Researcher: The target is FAD-dependent thymidylate synthase from Clostridia: MRVTLIDRTPVDVLFKAAAMPYQSRPTEGLVKRVWESGHRSIARHGMASFLVEGVSQSLLKQLSRHPHVNLTVKSARYCSFEDTECVVPPSLKWQDRLEYADDYNTIMIIYEKWNRREGYTEPERREMAKLMLPLGSTTSLVISGNFQALYEFLQLRLCKRAEWEIRKMAGQMAEVLKDQVPVIFENLGCKGDELSYCPETHGACGKHPKKPA

The starting design is a 74-residue minibinder: MSRRFREANENYITEEEYRRALRVLRRLGESGIVKEPEDDPDVARLMQMLRRAFRGRPIDRAEFLRILERLERL

Backbone model:
Amino acid sequence: MRVTLIDRTPVDVLFKAAAMPYQSRPTEGLVKRVWESGHRSIARHGMASFLVEGVSQSLLKQLSRHPHVNLTVKSARYCSFEDTECVVPPSLKWQDRLEYADDYNTIMIIYEKWNRREGYTEPERREMAKLMLPLGSTTSLVISGNFQALYEFLQLRLCKRAEWEIRKMAGQMAEVLKDQVPVIFENLGCKGDELSYCPETHGACGKHPKKPA
Amino acid sequence: MSRRFREANENYITEEEYRRALRVLRRLGESGIVKEPEDDPDVARLMQMLRRAFRGRPIDRAEFLRILERLERL
Repeated sequence: MRVTLIDRTPVDVLFKAAAMPYQSRPTEGLVKRVWESGHRSIARHGMASFLVEGVSQSLLKQLSRHPHVNLTVKSARYCSFEDTECVVPPSLKWQDRLEYADDYNTIMIIYEKWNRREGYTEPERREMAKLMLPLGSTTSLVISGNFQALYEFLQLRLCKRAEWEIRKMAGQMAEVLKDQVPVIFENLGCKGDELSYCPETHGACGKHPKKPA
Repeated sequence: MSRRFREANENYITEEEYRRALRVLRRLGESGIVKEPEDDPDVARLMQMLRRAFRGRPIDRAEFLRILERLERL
């Protein structure tokens, strides 16, 4: 998995936006106070875009459930997935890694067969082959959003109950944003980190106490 | 699958030899004799050679057999 920042809005945009209602000096301190007070819509004036590589098709399905982030993905309709590797889950024991990868490559021989099937047009071959593509096959995408949308997305996916792959991607994105836009992201964590208690009733990781009565 | 494995020579192993090596790695991990591949340099090296062999790339067959035979005795 590789997560690379493409670009982000300069933080001065947020400083100017936060100062506008009062005609005050545009400062980082003002943005921080506005954000911490719960007036988080100010962060919608900033955006960031990330290149994400070496992630599974399964991850894309989870990302599509987030309506406030924008996704552009490598298309199985227009691109060949021949020569792609499989994402390896952390539960896979070391002694099974090679056999798992080899079985993936065996499945990809079937993908290649239908991706090259004579007697069909190229669009028809892509259509048939993509249905043979396992969820573990690697792909790439661009993910973008405004700073508030990214904060909310990352806060949800940093929880230990999120699947390992989307949580790992969220962790790498959060690390970059904490470095680049600390005024918004320096305290980003799971819901338990923000609330000082875990809002979940089951499957809690134990990092935070249960919700007070 | 058969296109990636050839008759044995100094640079290639058979599919049977490849599968034999996979069974040894599974046994060593399941039994706990090897907890991580980094704990035994021969396990790490064998895994590297198996990746190359599966891709149809040449490997040192004498080294492969020496390593495999040692790991079978663990």

How does it sit?

Modeller: All structures and binding changes here are computed, and none is confirmed by measurement. Residues numbered above 80 are the target's; the rest are the binder's. Val34, Pro37, Val43 and Met47 surround the target's Trp94, while Leu22, Met47, Leu50 and Arg51 cover Leu98. Tyr18 hydrogen-bonds to Asp102, Arg26 pairs with Asp96, and Phe54 rests against Asp102 and Asn105.

Researcher: Glu30 in helix 1 grazes Gln95, and loop residue Pro37 lies against Trp94. Is Glu30Leu with Pro37Lys worth pursuing?

Modeller: No, it is predicted to bind worse. No reliable pose emerges, but a flexible, charged lysine may cover tryptophan less well than proline's ring.

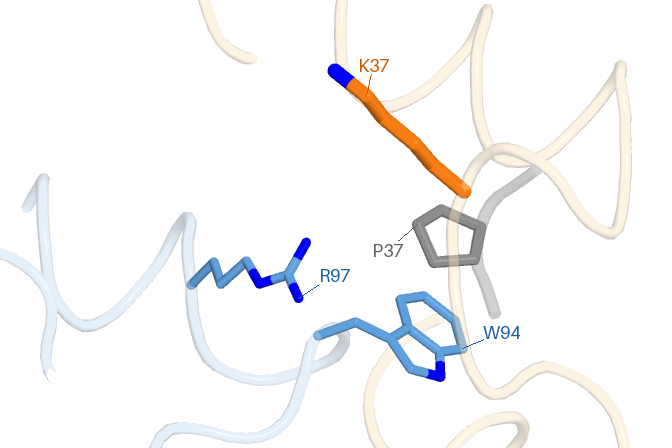
Pro37Lys overlaid on the earlier pose near Trp94 and Arg97, with the old side chain gray, the new orange and target residues blue. These views use one predicted model apiece and draw its polar contacts as dashes; only those that persist from model to model count as bonds in the text.

Researcher: Leu28 skims Trp94, Glu30 skims Gln95, and Arg51 in helix 2 leans on Leu98. True or false: Leu28Tyr, Glu30Thr and Arg51Ile together change binding very little.

Modeller: False; predicted binding deteriorates. The binder's placement is uncertain, so contacts cannot explain why.

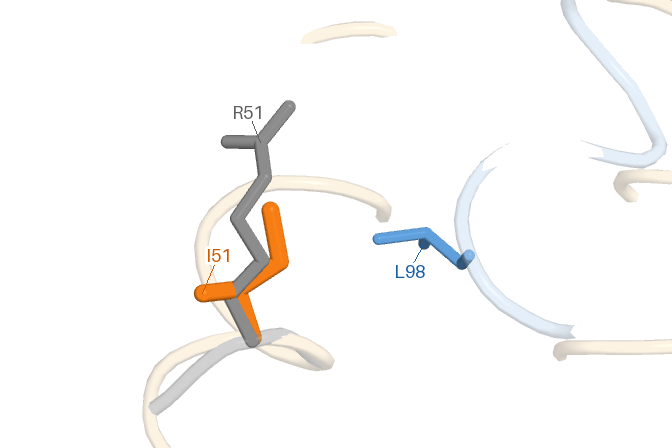
Arg51Ile beside the target's Leu98, overlaid on the earlier pose.

Researcher: Tyr18 in helix 1 hydrogen-bonds to Asp102, and Arg51 touches Leu98. Could you say whether Tyr18Phe with Arg51Glu is favourable?

Modeller: Yes, favourable in the prediction, and it becomes the running best. Phe18 lies against Asp102, which gains salt bridges from Arg4 and Arg19. Glu51 pairs with Arg97, plausibly a better neighbour for an acid than for another arginine. Either mutation could be responsible.

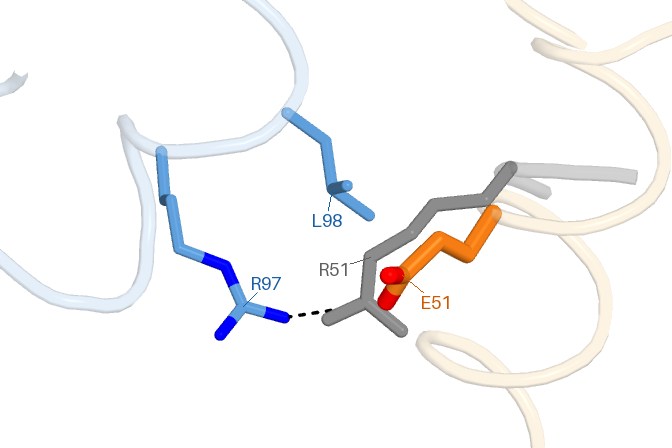
Arg51Glu with the target's Arg97 and Leu98.

Researcher: Gly29 in helix 1 just reaches Trp94 and Gln95, and Val43 in helix 2 presses on Trp94. Does Gly29Val with Val43Trp improve or spoil binding?

Modeller: It is predicted to spoil it badly, leaving no dependable pose. Both mutations add bulk, perhaps overfilling the space around Trp94.

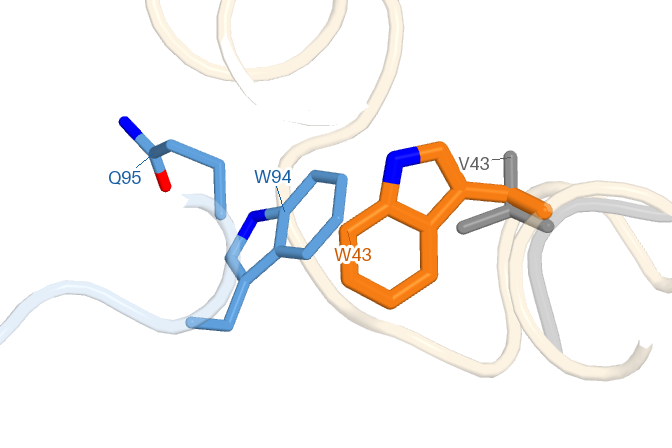
Val43Trp near the target's Trp94 and Gln95, overlaid on the earlier pose.

Researcher: Loop residue Lys35 makes a backbone hydrogen bond to Trp94, Val43 touches that tryptophan, and Phe54 covers Ala101, Asp102 and Asn105. Is the Lys35Phe, Val43Tyr, Phe54Val variant worth pursuing?

Modeller: No, modelled binding is far worse, with no trustworthy pose. An aromatic at 43 may again crowd Trp94, and valine offers less surface at 54.

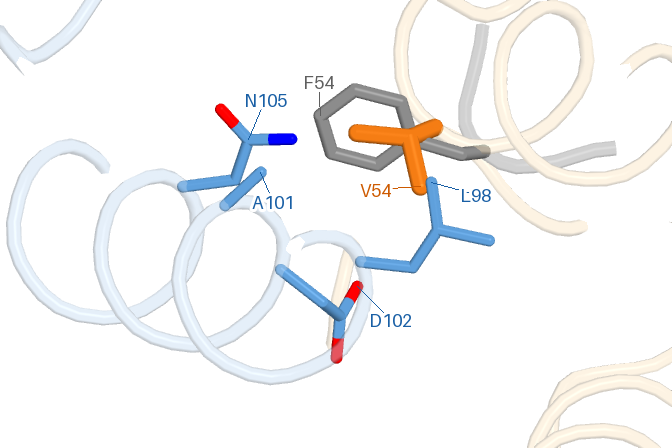
Phe54Val with the target's Leu98, Ala101, Asp102 and Asn105.

Researcher: Arg26 now only brushes Gln95, Asp96 and Glu99. In helix 2, Leu50 meets Leu98 and Phe54 covers Ala101, Asp102 and Asn105. True or false: Arg26Glu, Leu50Met and Phe54His make little difference.

Modeller: False; computed binding weakens. Met50 still meets Leu98, and His54 touches Ala101 and hydrogen-bonds to Asn105. Glu26, however, puts negative charge near Asp96, a likely cost.

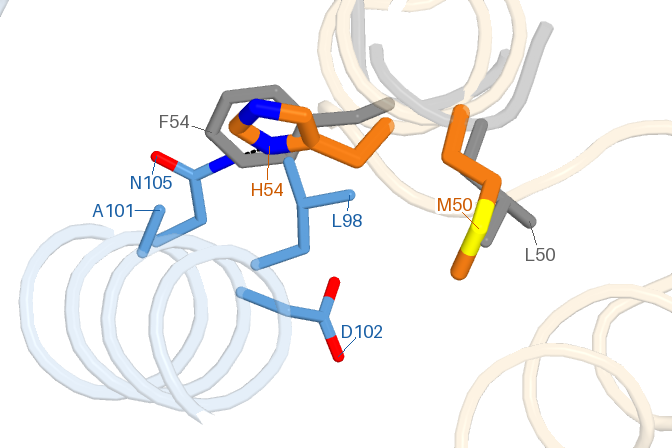
Phe54His and Leu50Met with the target's Leu98, Ala101, Asp102 and Asn105.

Researcher: Phe5 grazes Asp102, Arg19 forms a salt bridge with it, and Pro37 rests on Trp94. Is combining Phe5Leu, Arg19Trp and Pro37Trp favourable?

Modeller: No, the prediction is strongly unfavourable. The pose is unresolved, but tryptophan cannot replace the charge at 19 and may be too large at 37.

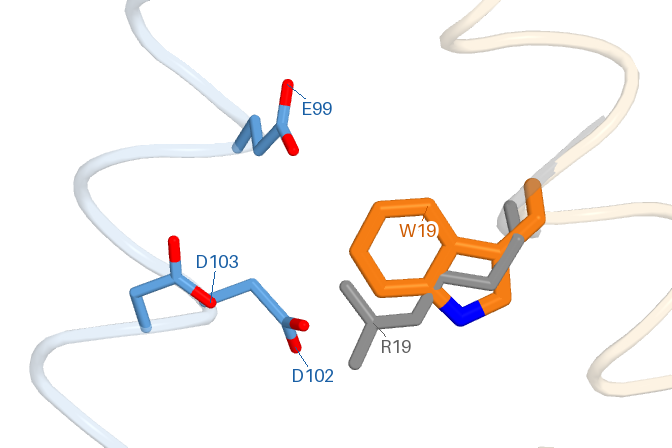
Arg19Trp with the target's Glu99, Asp102 and Asp103.

Researcher: Phe18 contacts Asp102, Leu22 in helix 1 covers Leu98 and Glu99, and Glu51 pairs with Arg97. Do Phe18Tyr, Leu22Arg and Glu51Asn improve or spoil binding?

Modeller: They are expected to spoil it. The pose shifts: Tyr18 and Arg22 bond with Asp102, while Arg4 and Arg19 lose it. Asn51 hydrogen-bonds to Glu85 and Asn105, and Met47 leaves Leu98. The new polar contacts apparently fail to repay the losses.

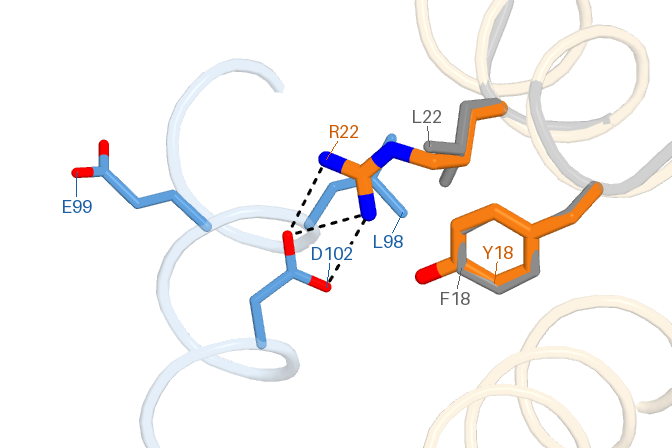
Leu22Arg and Phe18Tyr near the target's Leu98, Glu99 and Asp102, with the old binder overlaid on the new pose.

Researcher: Arg3 in the N-terminal loop pairs with Glu112, and Leu22 covers Leu98 and Glu99. Is Arg3Lys with Leu22Ala worth pursuing?

Modeller: No, it is predicted to bind worse. Lys3 keeps the salt bridge but sits near positive Arg116, and Ala22 hardly reaches the target. Met47 also leaves Leu98, so thinner hydrophobic cover may contribute.

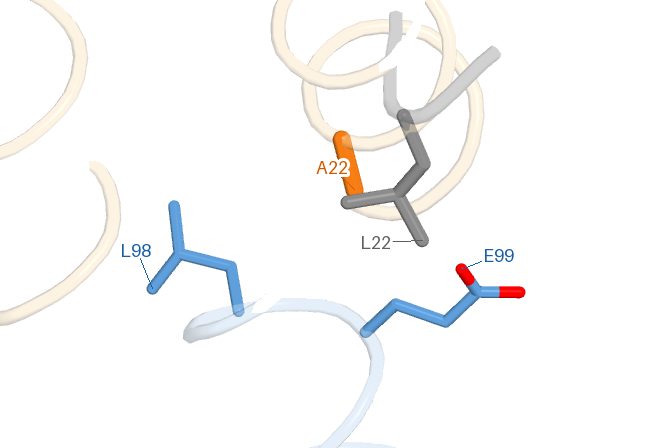
Leu22Ala with the target's Leu98 and Glu99.

Researcher: Phe18 lies against Asp102, and Lys35 has its backbone bond to Trp94. True or false: compared with the running best, Phe18Tyr with Lys35Glu changes binding very little.

Modeller: False; modelled binding deteriorates. Glu35 keeps the backbone bond, but Tyr18 only skims Leu98 and Asp102, and Arg55 loses a salt bridge with Glu85. Which mutation matters is unclear.

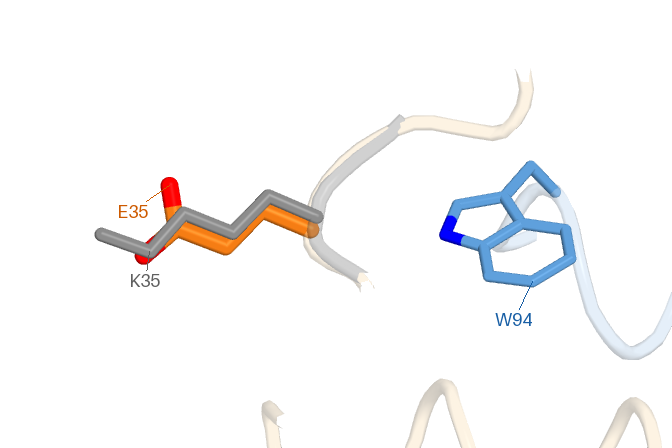
Lys35Glu with the target's Trp94.

Researcher: Loop residues Ser2 and Asp40, and Glu15 in helix 1, have no lasting target contact. Are Ser2Arg, Glu15His and Asp40Asn favourable together?

Modeller: Yes, predicted binding improves greatly, making this the running best. Arg2 hydrogen-bonds to Asn105 and the backbones of Glu82 and Thr84, and lies on Met108. His15 hydrogen-bonds to Asp102, Arg19 gains salt bridges with Glu99 and Asp103, and Asn40 stays unengaged. Arginine's reach and the removal of an acid near an acidic patch probably help, though neither is isolated.

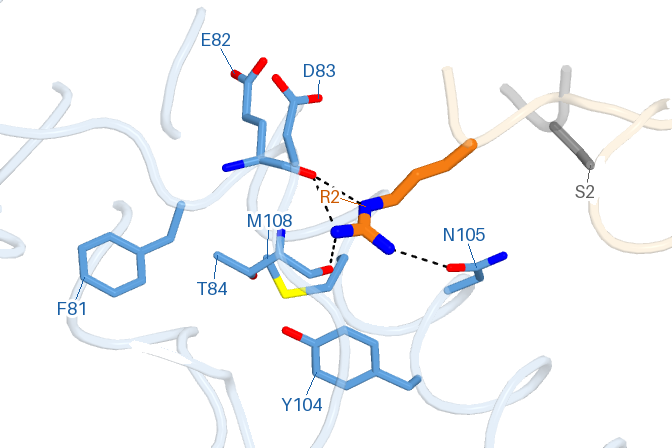
Ser2Arg near the target's Glu82, Thr84, Asn105 and Met108, with the old binder overlaid on the new pose.

Researcher: Phe18 touches Asp102, and Leu50 touches Leu98. Does Phe18Tyr with Leu50Ile improve or spoil binding?

Modeller: It spoils it in the prediction. Ile50 keeps its contact and Tyr18 hydrogen-bonds to Asp102, but His15 and Arg19 lose that aspartate. Here the hydroxyl may displace other partners, although isoleucine's branching could also matter.

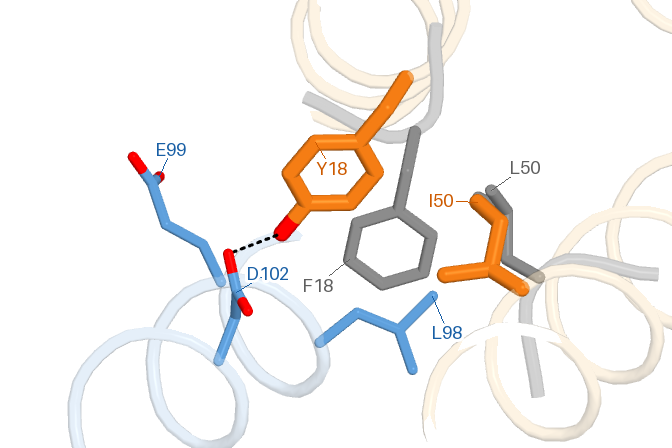
Phe18Tyr and Leu50Ile with the target's Leu98, Glu99 and Asp102.

Researcher: Arg3 now rests on Ile109, and Phe54 on Ala101, Asp102 and Asn105. Is Arg3Pro with Phe54Arg worth pursuing?

Modeller: Yes, it is predicted to bind better and becomes the running best. Pro3 sits against Asn105 with a backbone hydrogen bond, Arg54 keeps Ala101 and pairs with Glu85, and Met47 regains Leu98. Proline may steady the loop while arginine adds charge attraction.

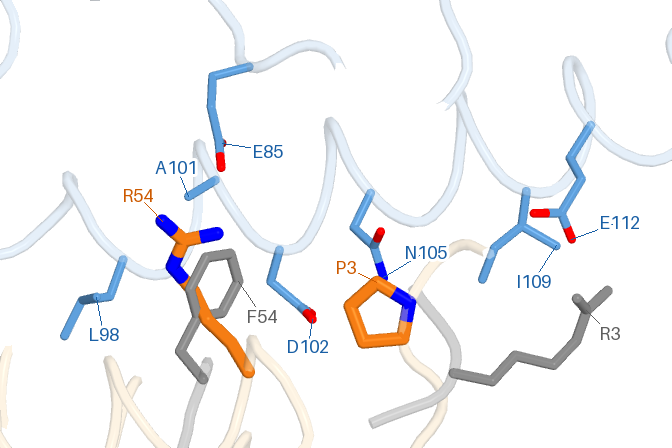
Phe54Arg and Arg3Pro with the target's Glu85, Ala101, Asn105 and Ile109.

Researcher: Lys35, Pro37 and Met47 all engage Trp94, and Met47 also touches Leu98. True or false: Lys35Val, Pro37Leu and Met47Phe change binding very little.

Modeller: False; computed binding falls sharply, and no convincing pose remains. A rigid ring at 47 may fit less well than flexible methionine, though the loop changes too.

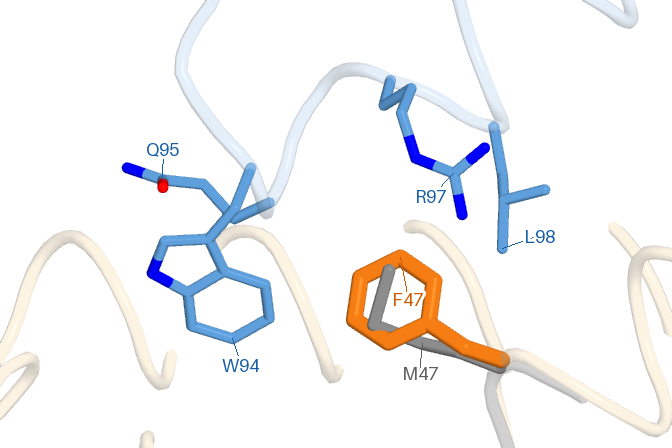
Met47Phe near the target's Trp94 and Leu98, overlaid on the earlier pose.

Researcher: Loop residue Phe5 brushes Asp102, and Leu25 in helix 1 meets Trp94. Is Phe5Asn with Leu25Thr favourable?

Modeller: No, it is predicted to be very unfavourable. Asn5 makes no stable contact, Thr25 still touches Trp94, and Arg2 loses its Asn105 hydrogen bond and its packing against Ile109 and Glu112. A loosened N-terminus and more polar cover for Trp94 could both contribute.

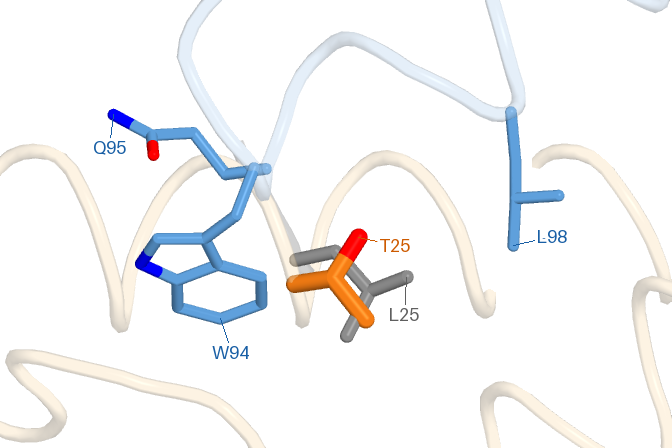
Leu25Thr with the target's Trp94, Gln95 and Leu98.

Researcher: Arg2 engages Glu82, Thr84, Asn105, Met108, Ile109 and Glu112. Phe18 touches Asp102, and Arg55 pairs with Glu85. Do Arg2Val, Phe18Lys and Arg55Asn improve or spoil binding?

Modeller: They are expected to spoil it severely. Lys18 forms a salt bridge with Asp102, but Val2 and Asn55 disengage, and Pro3, Arg4 and His15 each lose a bond. One new ion pair probably cannot offset that.

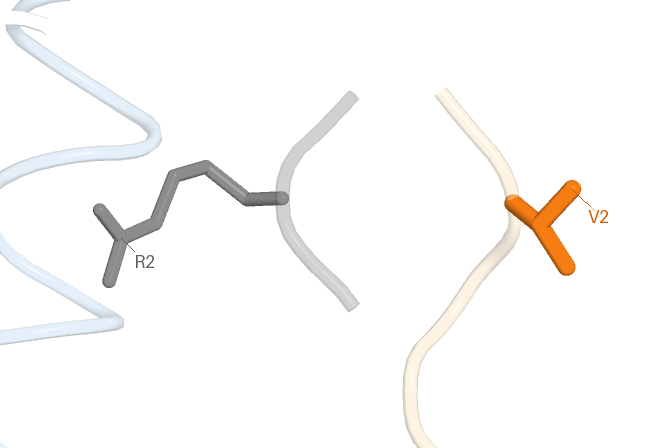
Arg2Val, with the old binder overlaid on the new pose and no target residue near enough to draw.

Researcher: Arg2 holds that same network, and Pro37 rests on Trp94. Is Arg2Tyr with Pro37Ile worth pursuing?

Modeller: No, predicted binding is far worse. Tyr2 hydrogen-bonds to Phe81, Thr84 and Glu112 but misses Asn105, and Ile37 still touches Trp94. These contacts hardly explain so large a drop; arginine's charge or proline's rigidity may matter.

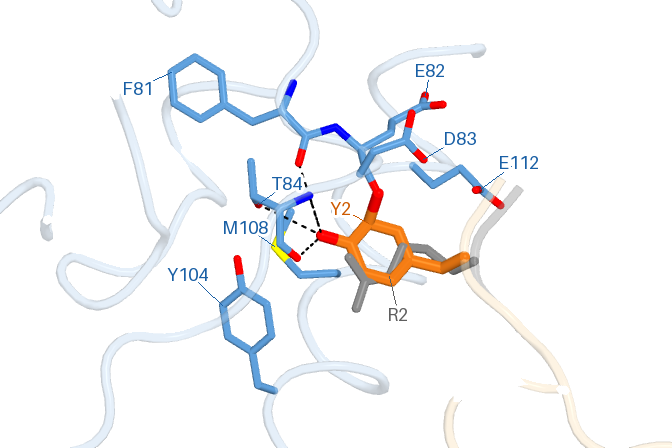
Arg2Tyr with the target's Phe81, Glu82, Asp83, Thr84, Met108 and Glu112.

Researcher: Which design is best overall?

Modeller: The one carrying Ser2Arg, Arg3Pro, Glu15His, Tyr18Phe, Asp40Asn, Arg51Glu and Phe54Arg. Its interface is modelled with confidence, and it is predicted to bind far better than the start: MRPRFREANENYITHEEFRRALRVLRRLGESGIVKEPEDNPDVARLMQMLERARRGRPIDRAEFLRILERLERL

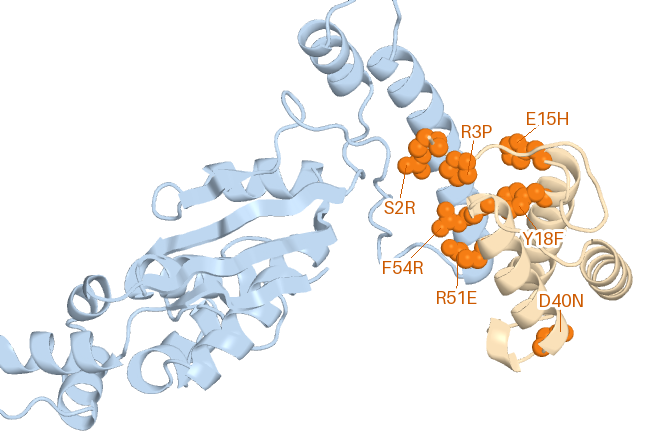
The final complex, target pale blue and binder pale orange, with side chains that differ from the start as orange spheres.

Researcher: What does this target want from a binder?

Modeller: The predictions favour snug hydrophobic cover: Leu25, Val34, Pro37, Val43 and Met47 around the target's Trp94, with a backbone bond from position 35, and Leu22, Met47 and Leu50 over Leu98. Glu51 also ends up against Leu98, so its earlier Arg97 salt bridge may be dispensable.

Around that core, they favour positive charges and hydrogen-bond donors facing an acidic surface: Arg2 reaching the Glu82 and Thr84 backbones, Arg4 at Glu112, Arg26 at Asp96, and Arg54 and Arg55 at Glu85. Pro3 suits Asn105, and His15 with Phe18 suits Asp102.

They argue against aromatics at 43 or 47, replacing Pro37 or Arg2, shrinking Leu22 or Leu25, an acid at 26, and restoring tyrosine at 18. Every variant combines mutations, so each single-position preference remains an inference.